Recognition of a Bacillales DUF4279 domain by a minibinder

A binder for this site on the DUF4279 domain-containing protein from Bacillales faced a mixed chemical problem. The edge of a target strand offered backbone hydrogen bonds, while the surrounding surface interspersed acidic and basic side chains with aromatic and aliphatic ones. Covering the nonpolar groups meant taking water away from their polar neighbors, which then needed other partners.

The target sequence was: MYKKTSIEVYIDFIKHEPDWDFPLSTVTDKLGIFPTDTEKNGEWANPRRQYSFTSWKYSTGVIETCDFEMVIEKIVDTFKDKVDIINELKRELGIEAAIRAVTHVVDGMSPAYVLPVEVMKFAVSIDAFIDIDEYVYGFVEEDINDE

The starting minibinder, of 69 residues, was: MRRRRRRYVIYQDEDGNLVIPEPVDDYEYQRILKVLALLLGISVDELLDRYDIEFDEENGLMILRPRRR

In silico complex, binder last:
């Protein structure tokens, strides 16, 4: 349970159409980096639902901080020497890359979302979008607040 | 493919239900389950044990109702 704002950043690889699937071990073997988490198309996520996609993820884990730059830079530092390998994997497997952030805002303490130039250069180099997914906990009904 | 309309706001209604915008695909659904489990300090398995999940397609909502069992 978090009492303070927290940030998680991860890079992921996912294949969309046509089959939403790719060999996870090929990514691991070529990068020389183990994923922190994977989903495999057709495996059971829980007793009632199978995954309908495959993904390879490397995450910072959840860090209790508002320092978004520090967290996203950890991902870039880990993968900055892998640009050519990532682009080879994208061509061979048809996977797409993304850098994703999940933020948990507590007590209105939203992180300042600053993207350093080096982070933007890395994302462009692997043709990855950056997606910031902010979760604010509590009530906020737009109709009530916008009267 | 990728969508972003607004930040996710999670609220609880008068019956104790957790309400969140409906995910657009299975990838987003699985991510949201992990986020909700983290918020509550439980595993995803425990989340699914404690809540029934419903989709209100007309209003574009995913609703987690506390289970009595």
């Amino acid at each position: 349970m978090y009492k303070k704002t927290s940030i998680e950043v991860y890079i992921d690889f996912i294949k969309h159409e046509p089959d939403w699937d790719f060999p996870l071990s090929t990514v691991t073997d070529k990068l020389g980096i183990f994923p922190t988490d994977t989903e495999k198309n057709g495996e059971w996520a829980n007793p009632r639902r199978q995954y309908s996609f495959t993904s390879w993820k490397y995450s910072t884990g959840v860090i209790e901080t508002c320092d978004f730059e520090m967290v996203i830079e950890k991902i870039v530092d880990t993968f900055k020497d892998k640009v050519d390998i990532i682009n080879e994997l994208k061509r061979e497997l048809g996977i797409e890359a993304a850098i994703r952030a999940v933020t948990h805002v507590v007590d209105g303490m939203s992180p300042a979302y600053v993207l350093p130039v080096e982070v933007m250069k890395f994302a462009v180099s692997i043709d990855a979008f950056i997606d910031i997914d902010e979760y604010v906990y509590g009530f906020v009904e737009e109709d009530i607040n916008d009267e | 493919m990728r969508r972003r309309r607004r930040r996710y706001v999670i609220y609880q209604d008068e019956d104790g239900n957790l309400v969140i915008p409906e995910p657009v695909d299975d990838y987003e659904y699985q991510r949201i389950l992990k986020v909700l489990a983290l918020l509550l300090g439980i595993s995803v398995d425990e989340l699914l044990d404690r809540y029934d999940i419903e989709f209100d397609e007309e209003n574009g909502l995913m609703i987690l109702r506390p289970r009595r069992r």

All structures and outcomes here were predicted by computation, and none was measured. In the starting model, the binder's first strand paired with the target's strand edge, and its first helix lay across the adjoining sheet. Each variant was made by replacing binder residues in the running best, initially the starting design, and was compared with it.

1. The first variant combined Y11T, L48T and R67Q. Binder Y11 had grazed target F139 and E141, L48 had met target N46 and R48, and R67 had sat near the like charge of that same arginine. Predicted binding was essentially unchanged, and the starting design was kept. T11 rested against target F139, while T48 and Q67 made no lasting contact. Any relief of repulsion may have been offset by losses, including the salt bridge from binder R7 to target E134.

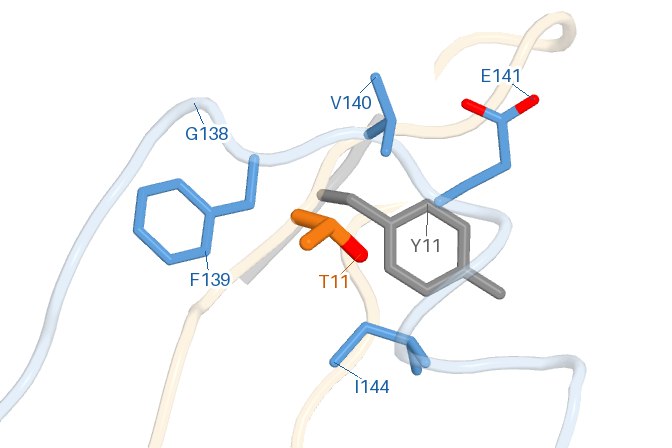
Y11T is shown near target F139, V140 and E141, with the old side chain in gray, the new one in orange and target residues in blue. Here and below, any dashes link polar atoms that lie close in one sampled model; the text counts only contacts that most of the models share.

2. D26W replaced a first-helix aspartate that formed a salt bridge with target R49 and hydrogen bonds with the backbone and side chain of target S52. The variant scored below the running best. It could not be placed confidently on the target, so its contacts were unknown. The likely cost was the loss of a compact carboxylate, whose charge and hydrogen-bond acceptors a bulky indole cannot supply.

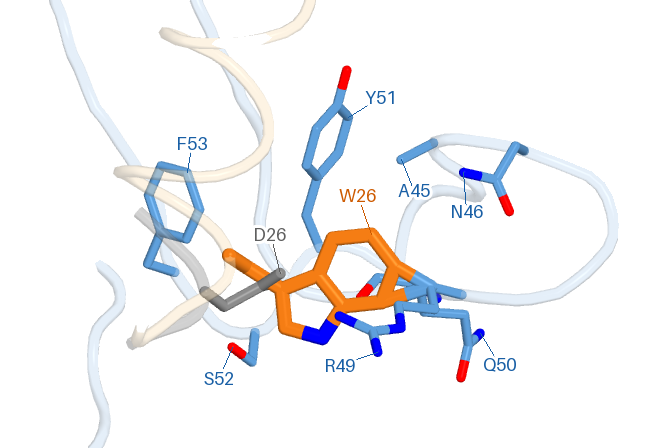
D26W is shown with target R49, Y51, S52 and F53.

3. V35L and L40Y enlarged two residues of the first helix. V35 had lain against target H104 and Y135, whereas L40 had only brushed target M1. Predicted binding was reduced, and no reliable pose emerged. Leucine may have crowded the space that valine occupied, although its effect could not be separated from that of the tyrosine.

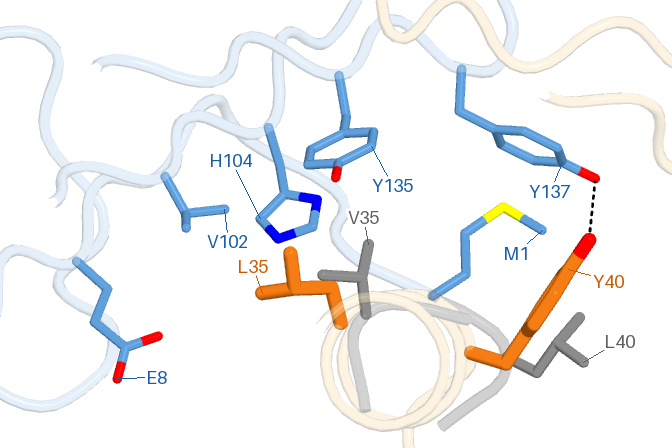
V35L and L40Y are shown with target M1, V102, H104 and Y135.

4. R7I, L39W and R67Y were made together. Binder R7 had formed a salt bridge with target E134 and touched V136, L39 had contacted target Y137, and R67 had stood near target R48. The variant scored about level with the running best and was not retained. I7 kept the V136 contact, W39 stayed against Y137, and Y67 hydrogen-bonded to R48. New hydrogen bonding may have balanced the lost ion pair.

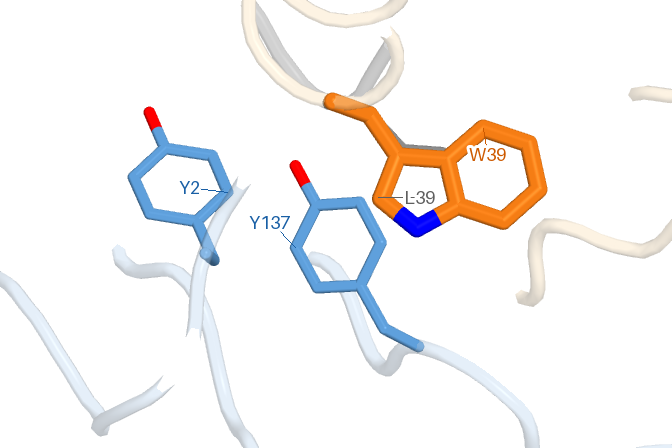
L39W is shown beside target Y2 and Y137.

5. V9I lengthened a strand residue that touched target V140, and Y29G removed a helix side chain that leaned on target R49. This variant was expected to be a weaker binder. Its placement was uncertain, and neither replacement was tested alone. Glycine was a plausible cause, since it both removes the aromatic surface and tends to destabilize a helix.

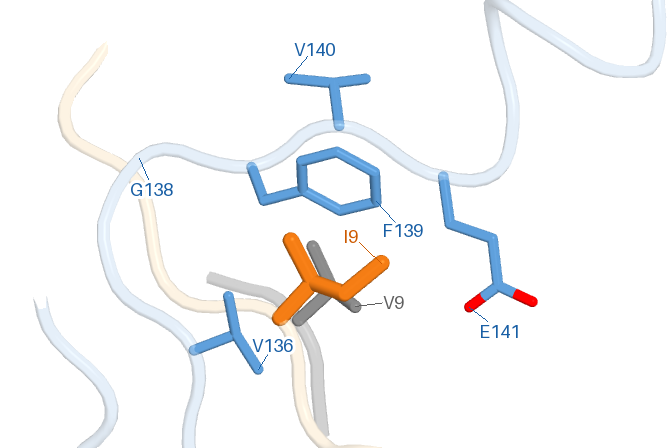
V9I is shown with target V136, F139 and V140.

6. L38F put an aromatic ring at a helix position where leucine had touched target Y2 and H104. Predicted binding stayed about the same, and leucine was kept. The phenylalanine retained H104 and reached target V62 in place of Y2, apparently trading one nonpolar contact for another of similar worth.

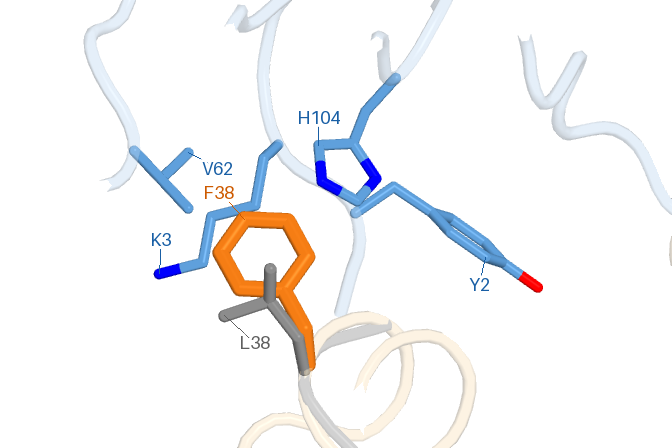
L38F is shown among target Y2, V62 and H104.

7. The strand replacements R6Y and R7Y accompanied V35L. Binder R6 had no persistent partner, R7 had engaged target E134 and V136, and V35 had met target H104 and Y135. The combination scored below the running best and gave no dependable pose. V35L was shared with variant 3, which added to the suspicion that leucine fitted poorly, but losing the R7 salt bridge or introducing the tyrosines could also have contributed.

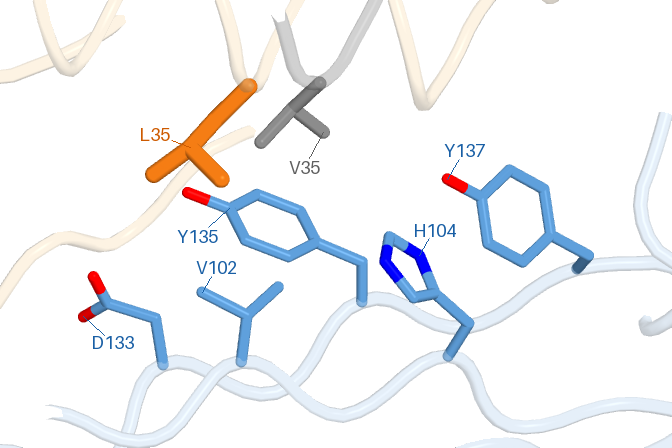
V35L is shown with target V102, H104 and Y135.

8. Y11V, D26F and R31K came next. Y11 had made glancing contact with target F139 and E141, D26 had bonded to target R49 and S52, and R31 had formed salt bridges with target D131 and D133, close to the positive R100. Predicted binding was reduced, and the complex was too uncertain for its contacts to be read. As in variant 2, an aromatic ring had displaced the D26 carboxylate, a likely liability, though the other replacements could not be cleared.

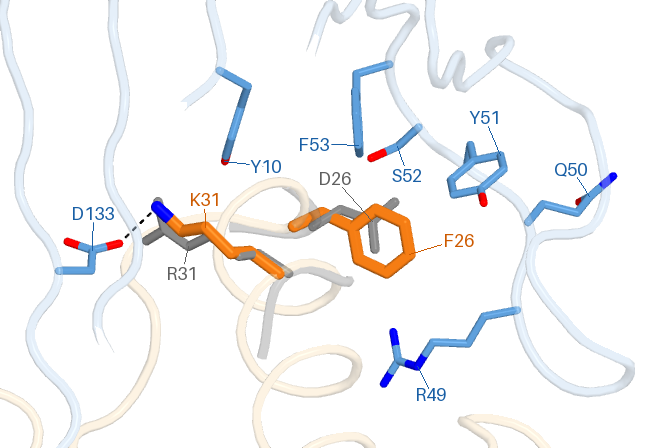
D26F and R31K are shown with target R49, S52, F53 and D133.

9. L39M exchanged the helix leucine lying against target Y137 for a more flexible residue of similar size. The variant scored roughly the same as the running best, which stayed in place. The model did not settle on a trustworthy pose, so contacts could not explain the result.

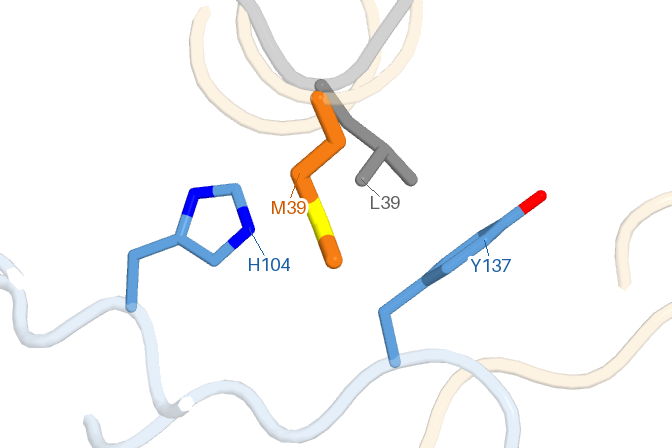
L39M is shown near target H104 and Y137.

10. Y27V, Q30I and L40W all altered the first helix. Y27 had hydrogen-bonded to target Y10, D12 and R100 while nestling against I14, F53 and K57. Binder Q30 had touched target Y51 and F53, and L40 had skimmed target M1. Predicted binding was effectively unchanged, and the replacements were not carried forward. V27 kept only I14 and F53, I30 kept both aromatic neighbors, and W40 settled against M1. Added contacts elsewhere, such as binder V35 with target V102, may have compensated for the missing hydrogen bonds.

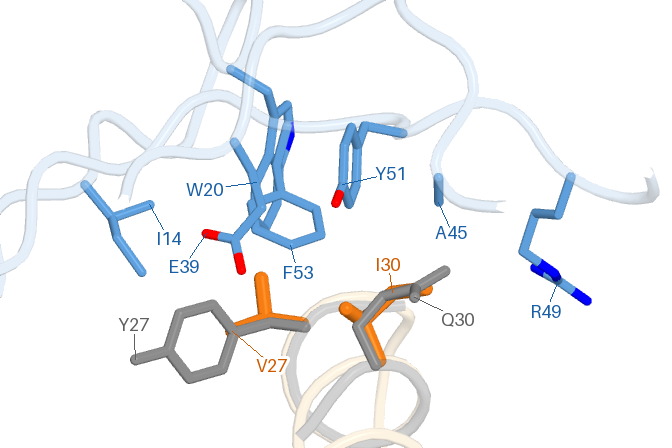
Y27V and Q30I are shown with target I14, Y51 and F53.

11. R2V replaced an arginine near the binder's amino terminus that had no regular contact with the target. The variant scored on a par with the running best and was set aside. Valine found no partner either. A backbone hydrogen bond appeared between binder I10 and target V136, as in variants 1 and 4, again without evident net benefit.

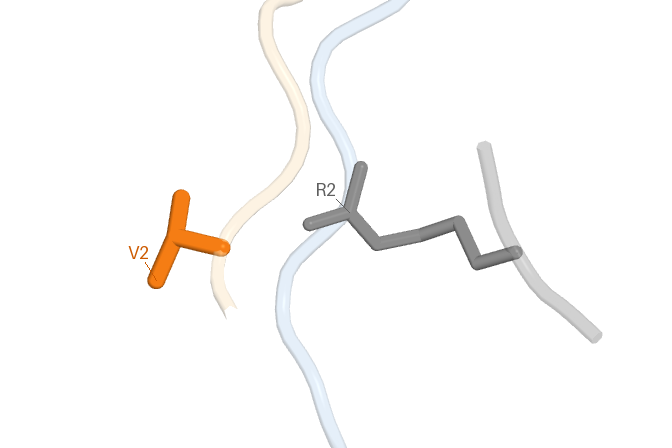
R2V is shown with the old binder laid onto the new pose, and with no target residue close enough to be drawn.

12. Y8N and Q12R changed the first strand. Y8 had paired through its backbone with target E134 and V136 and rested on Y135, while Q12 had no stable contact. Predicted binding was improved, and this variant became the running best. N8 preserved the tyrosine's contacts and added a hydrogen bond to target D133, R12 just reached target Y137, and the I10 backbone bond reappeared. A hydrogen-bond donor beside D133 offered a reasonable explanation, although the two replacements were not separated.

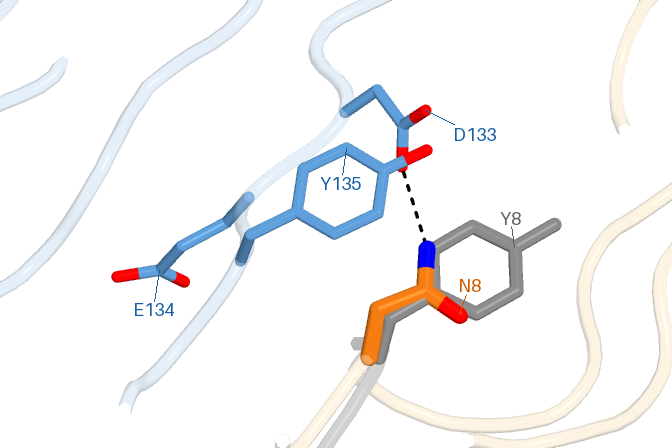
Y8N is shown against target D133, E134 and Y135.

13. R3F, Q30N and I32M were introduced together. R3, in the strand, had lacked a steady partner; in the helix, Q30 had lain on target Y51 and F53, and I32 on target Y135. The variant scored above the running best and succeeded it. N30 kept the aromatic contacts and gained hydrogen bonds to target E39 and R49, M32 remained on Y135, and F3 lightly touched target R100. The shorter amide may have been better placed for its polar partners, but the gain belonged to the set as a whole.

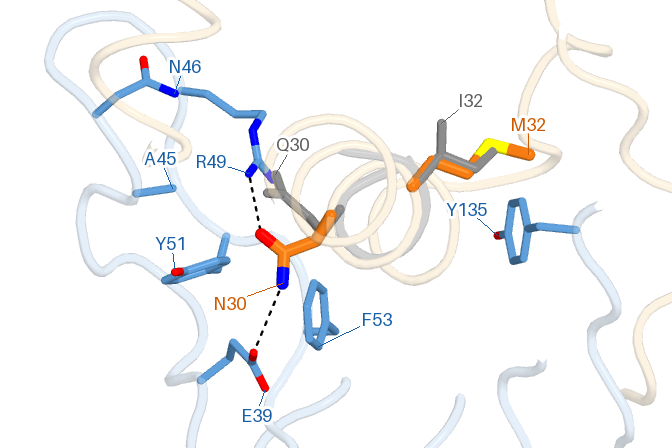
Q30N and I32M are shown with target E39, R49, Y51, F53 and Y135.

14. Y27F removed only the hydroxyl from the helix tyrosine that hydrogen-bonded to target Y10, D12 and R100. The result was expected to be a weaker binder, and tyrosine stayed. The ring still contacted target I14, F53 and R100, but the hydrogen bonds were gone, suggesting that it now covered polar groups without satisfying them. Variant 10 had lost these bonds at no net cost, perhaps because the smaller valine admitted water or because its companion replacements compensated.

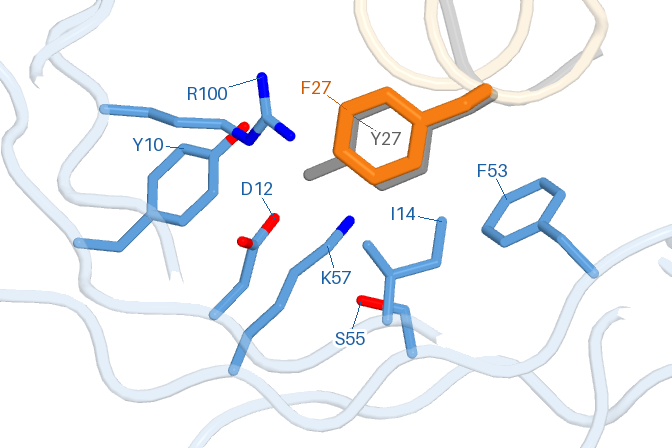
Y27F is shown among target Y10, D12, I14, F53 and R100.

15. N8R and Y11R placed arginines in the first strand. N8 had hydrogen-bonded to target D133, touched Y135 and paired with the V136 backbone; binder Y11 had by now come to rest on target F139. Predicted binding was improved, and both replacements were carried forward. R8 formed a salt bridge with D133, a hydrogen bond with Y135 and backbone bonds with target E134 and V136, whereas R11 had no consistent contact. The long, charged side chain at position 8 seemed the likelier source of the gain, though it was not tested alone.

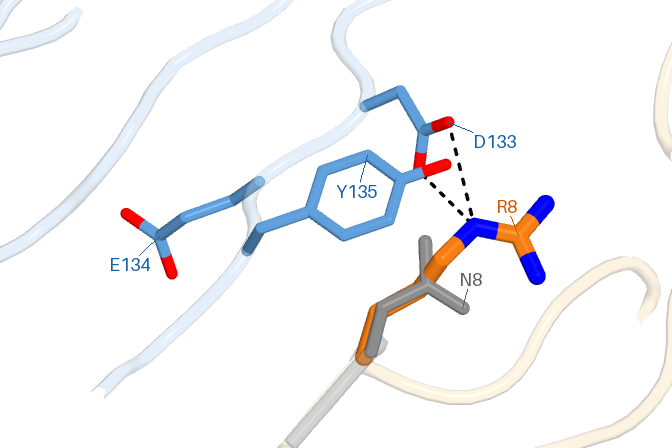
N8R is shown with target D133, E134 and Y135.

16. R5H replaced a strand arginine that, in the running best, formed salt bridges with target D131 and D133 and a hydrogen bond to the backbone of target I132. The variant scored far above the running best and took its place. H5 lay against target Y113 and I132 and hydrogen-bonded to E134. The binder's amino terminus also engaged, with M1 on target V124 and I130, and R2 on target F129. Histidine probably let this segment settle differently along the strand edge, gaining more than the salt bridges had provided.

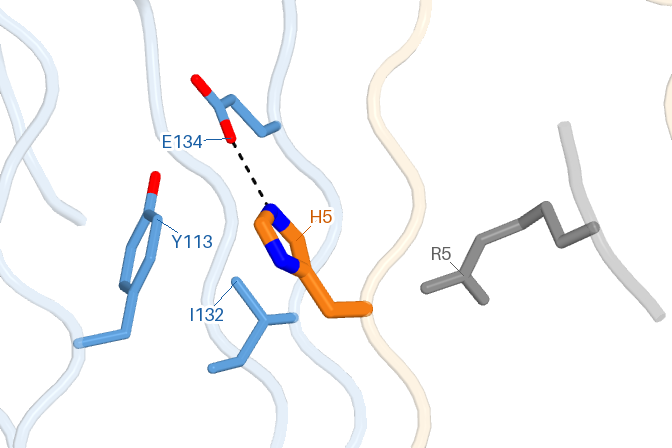
R5H is shown with target Y113, I132 and E134, the old binder being laid onto the new pose.

17. F3R and R11F exchanged an aromatic and a charged residue along the strand. F3 had become seated among target L115, I130 and I132, while R11 had no fixed partner. Predicted binding was greatly reduced, and the variant was dropped. Neither new side chain held a contact, and binder M1 and R2 lost their packing against target V124, I130 and F129. The phenylalanine had probably anchored the terminal segment in a nonpolar patch unsuited to arginine, although a contribution from R11F could not be excluded.

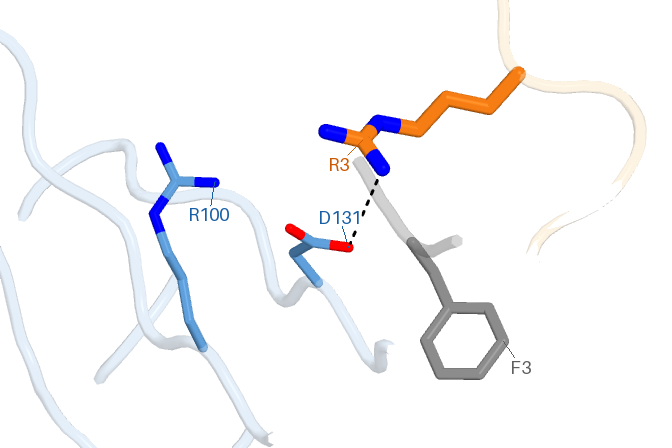
F3R is shown near target R100 and D131, with the old binder laid onto the new pose.

18. V35E introduced a carboxylate where the helix valine had touched target Y135. The variant scored far below the running best. E35 contacted target V102, H104 and Y135 and even hydrogen-bonded to H104, but it lay near the like charge of target E8, and binder R12 lost a hydrogen bond to target Y137. Repulsion and the cost of partly burying a charge probably outweighed the new contacts.

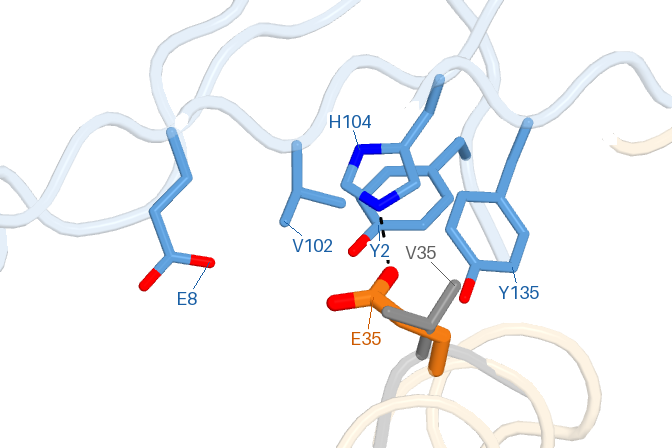
V35E is shown with target E8, V102, H104 and Y135.

The best design overall was variant 16, which was expected to be a far stronger binder than the starting design. It differed from the start by R3F, R5H, Y8R, Y11R, Q12R, Q30N and I32M.

Its sequence was: MRFRHRRRVIRRDEDGNLVIPEPVDDYEYNRMLKVLALLLGISVDELLDRYDIEFDEENGLMILRPRRR

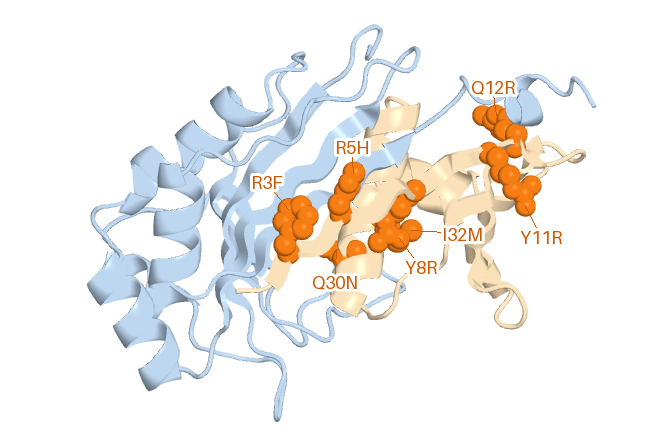
The whole final complex is shown with the target in pale blue, the binder in pale orange and the side chains that differ from the start as orange spheres.

Against this target, the predictions favored a binder strand paired along the target backbone from I130 to V136, with side chains matched to each local patch. Binder M1 and F3 covered nonpolar surface, and H5, the only replacement to improve predicted binding when made alone, combined packing with a hydrogen bond. Arginines at binder positions 4, 6, 7 and 8 met target D131, D133 and E134. Positive charge was not favored everywhere, however: histidine was preferred at position 5, and phenylalanine apparently at position 3.

On the binder's helix, the predictions favored aspartate at position 26 for target R49 and S52, tyrosine over phenylalanine at 27 for target D12 and R100, and a small nonpolar residue at 35. The best model also used a short amide at 30, with R31 and K34 facing target carboxylates. Binder positions 38 and 39 tolerated other hydrophobic residues without gain. The clearest things to avoid were a negative charge at 35, a bulky aromatic at 26 and a ring without its hydroxyl at 27. Evidence from combined replacements also argued against removing the seated F3, and more tentatively against leucine at 35 and glycine at 29.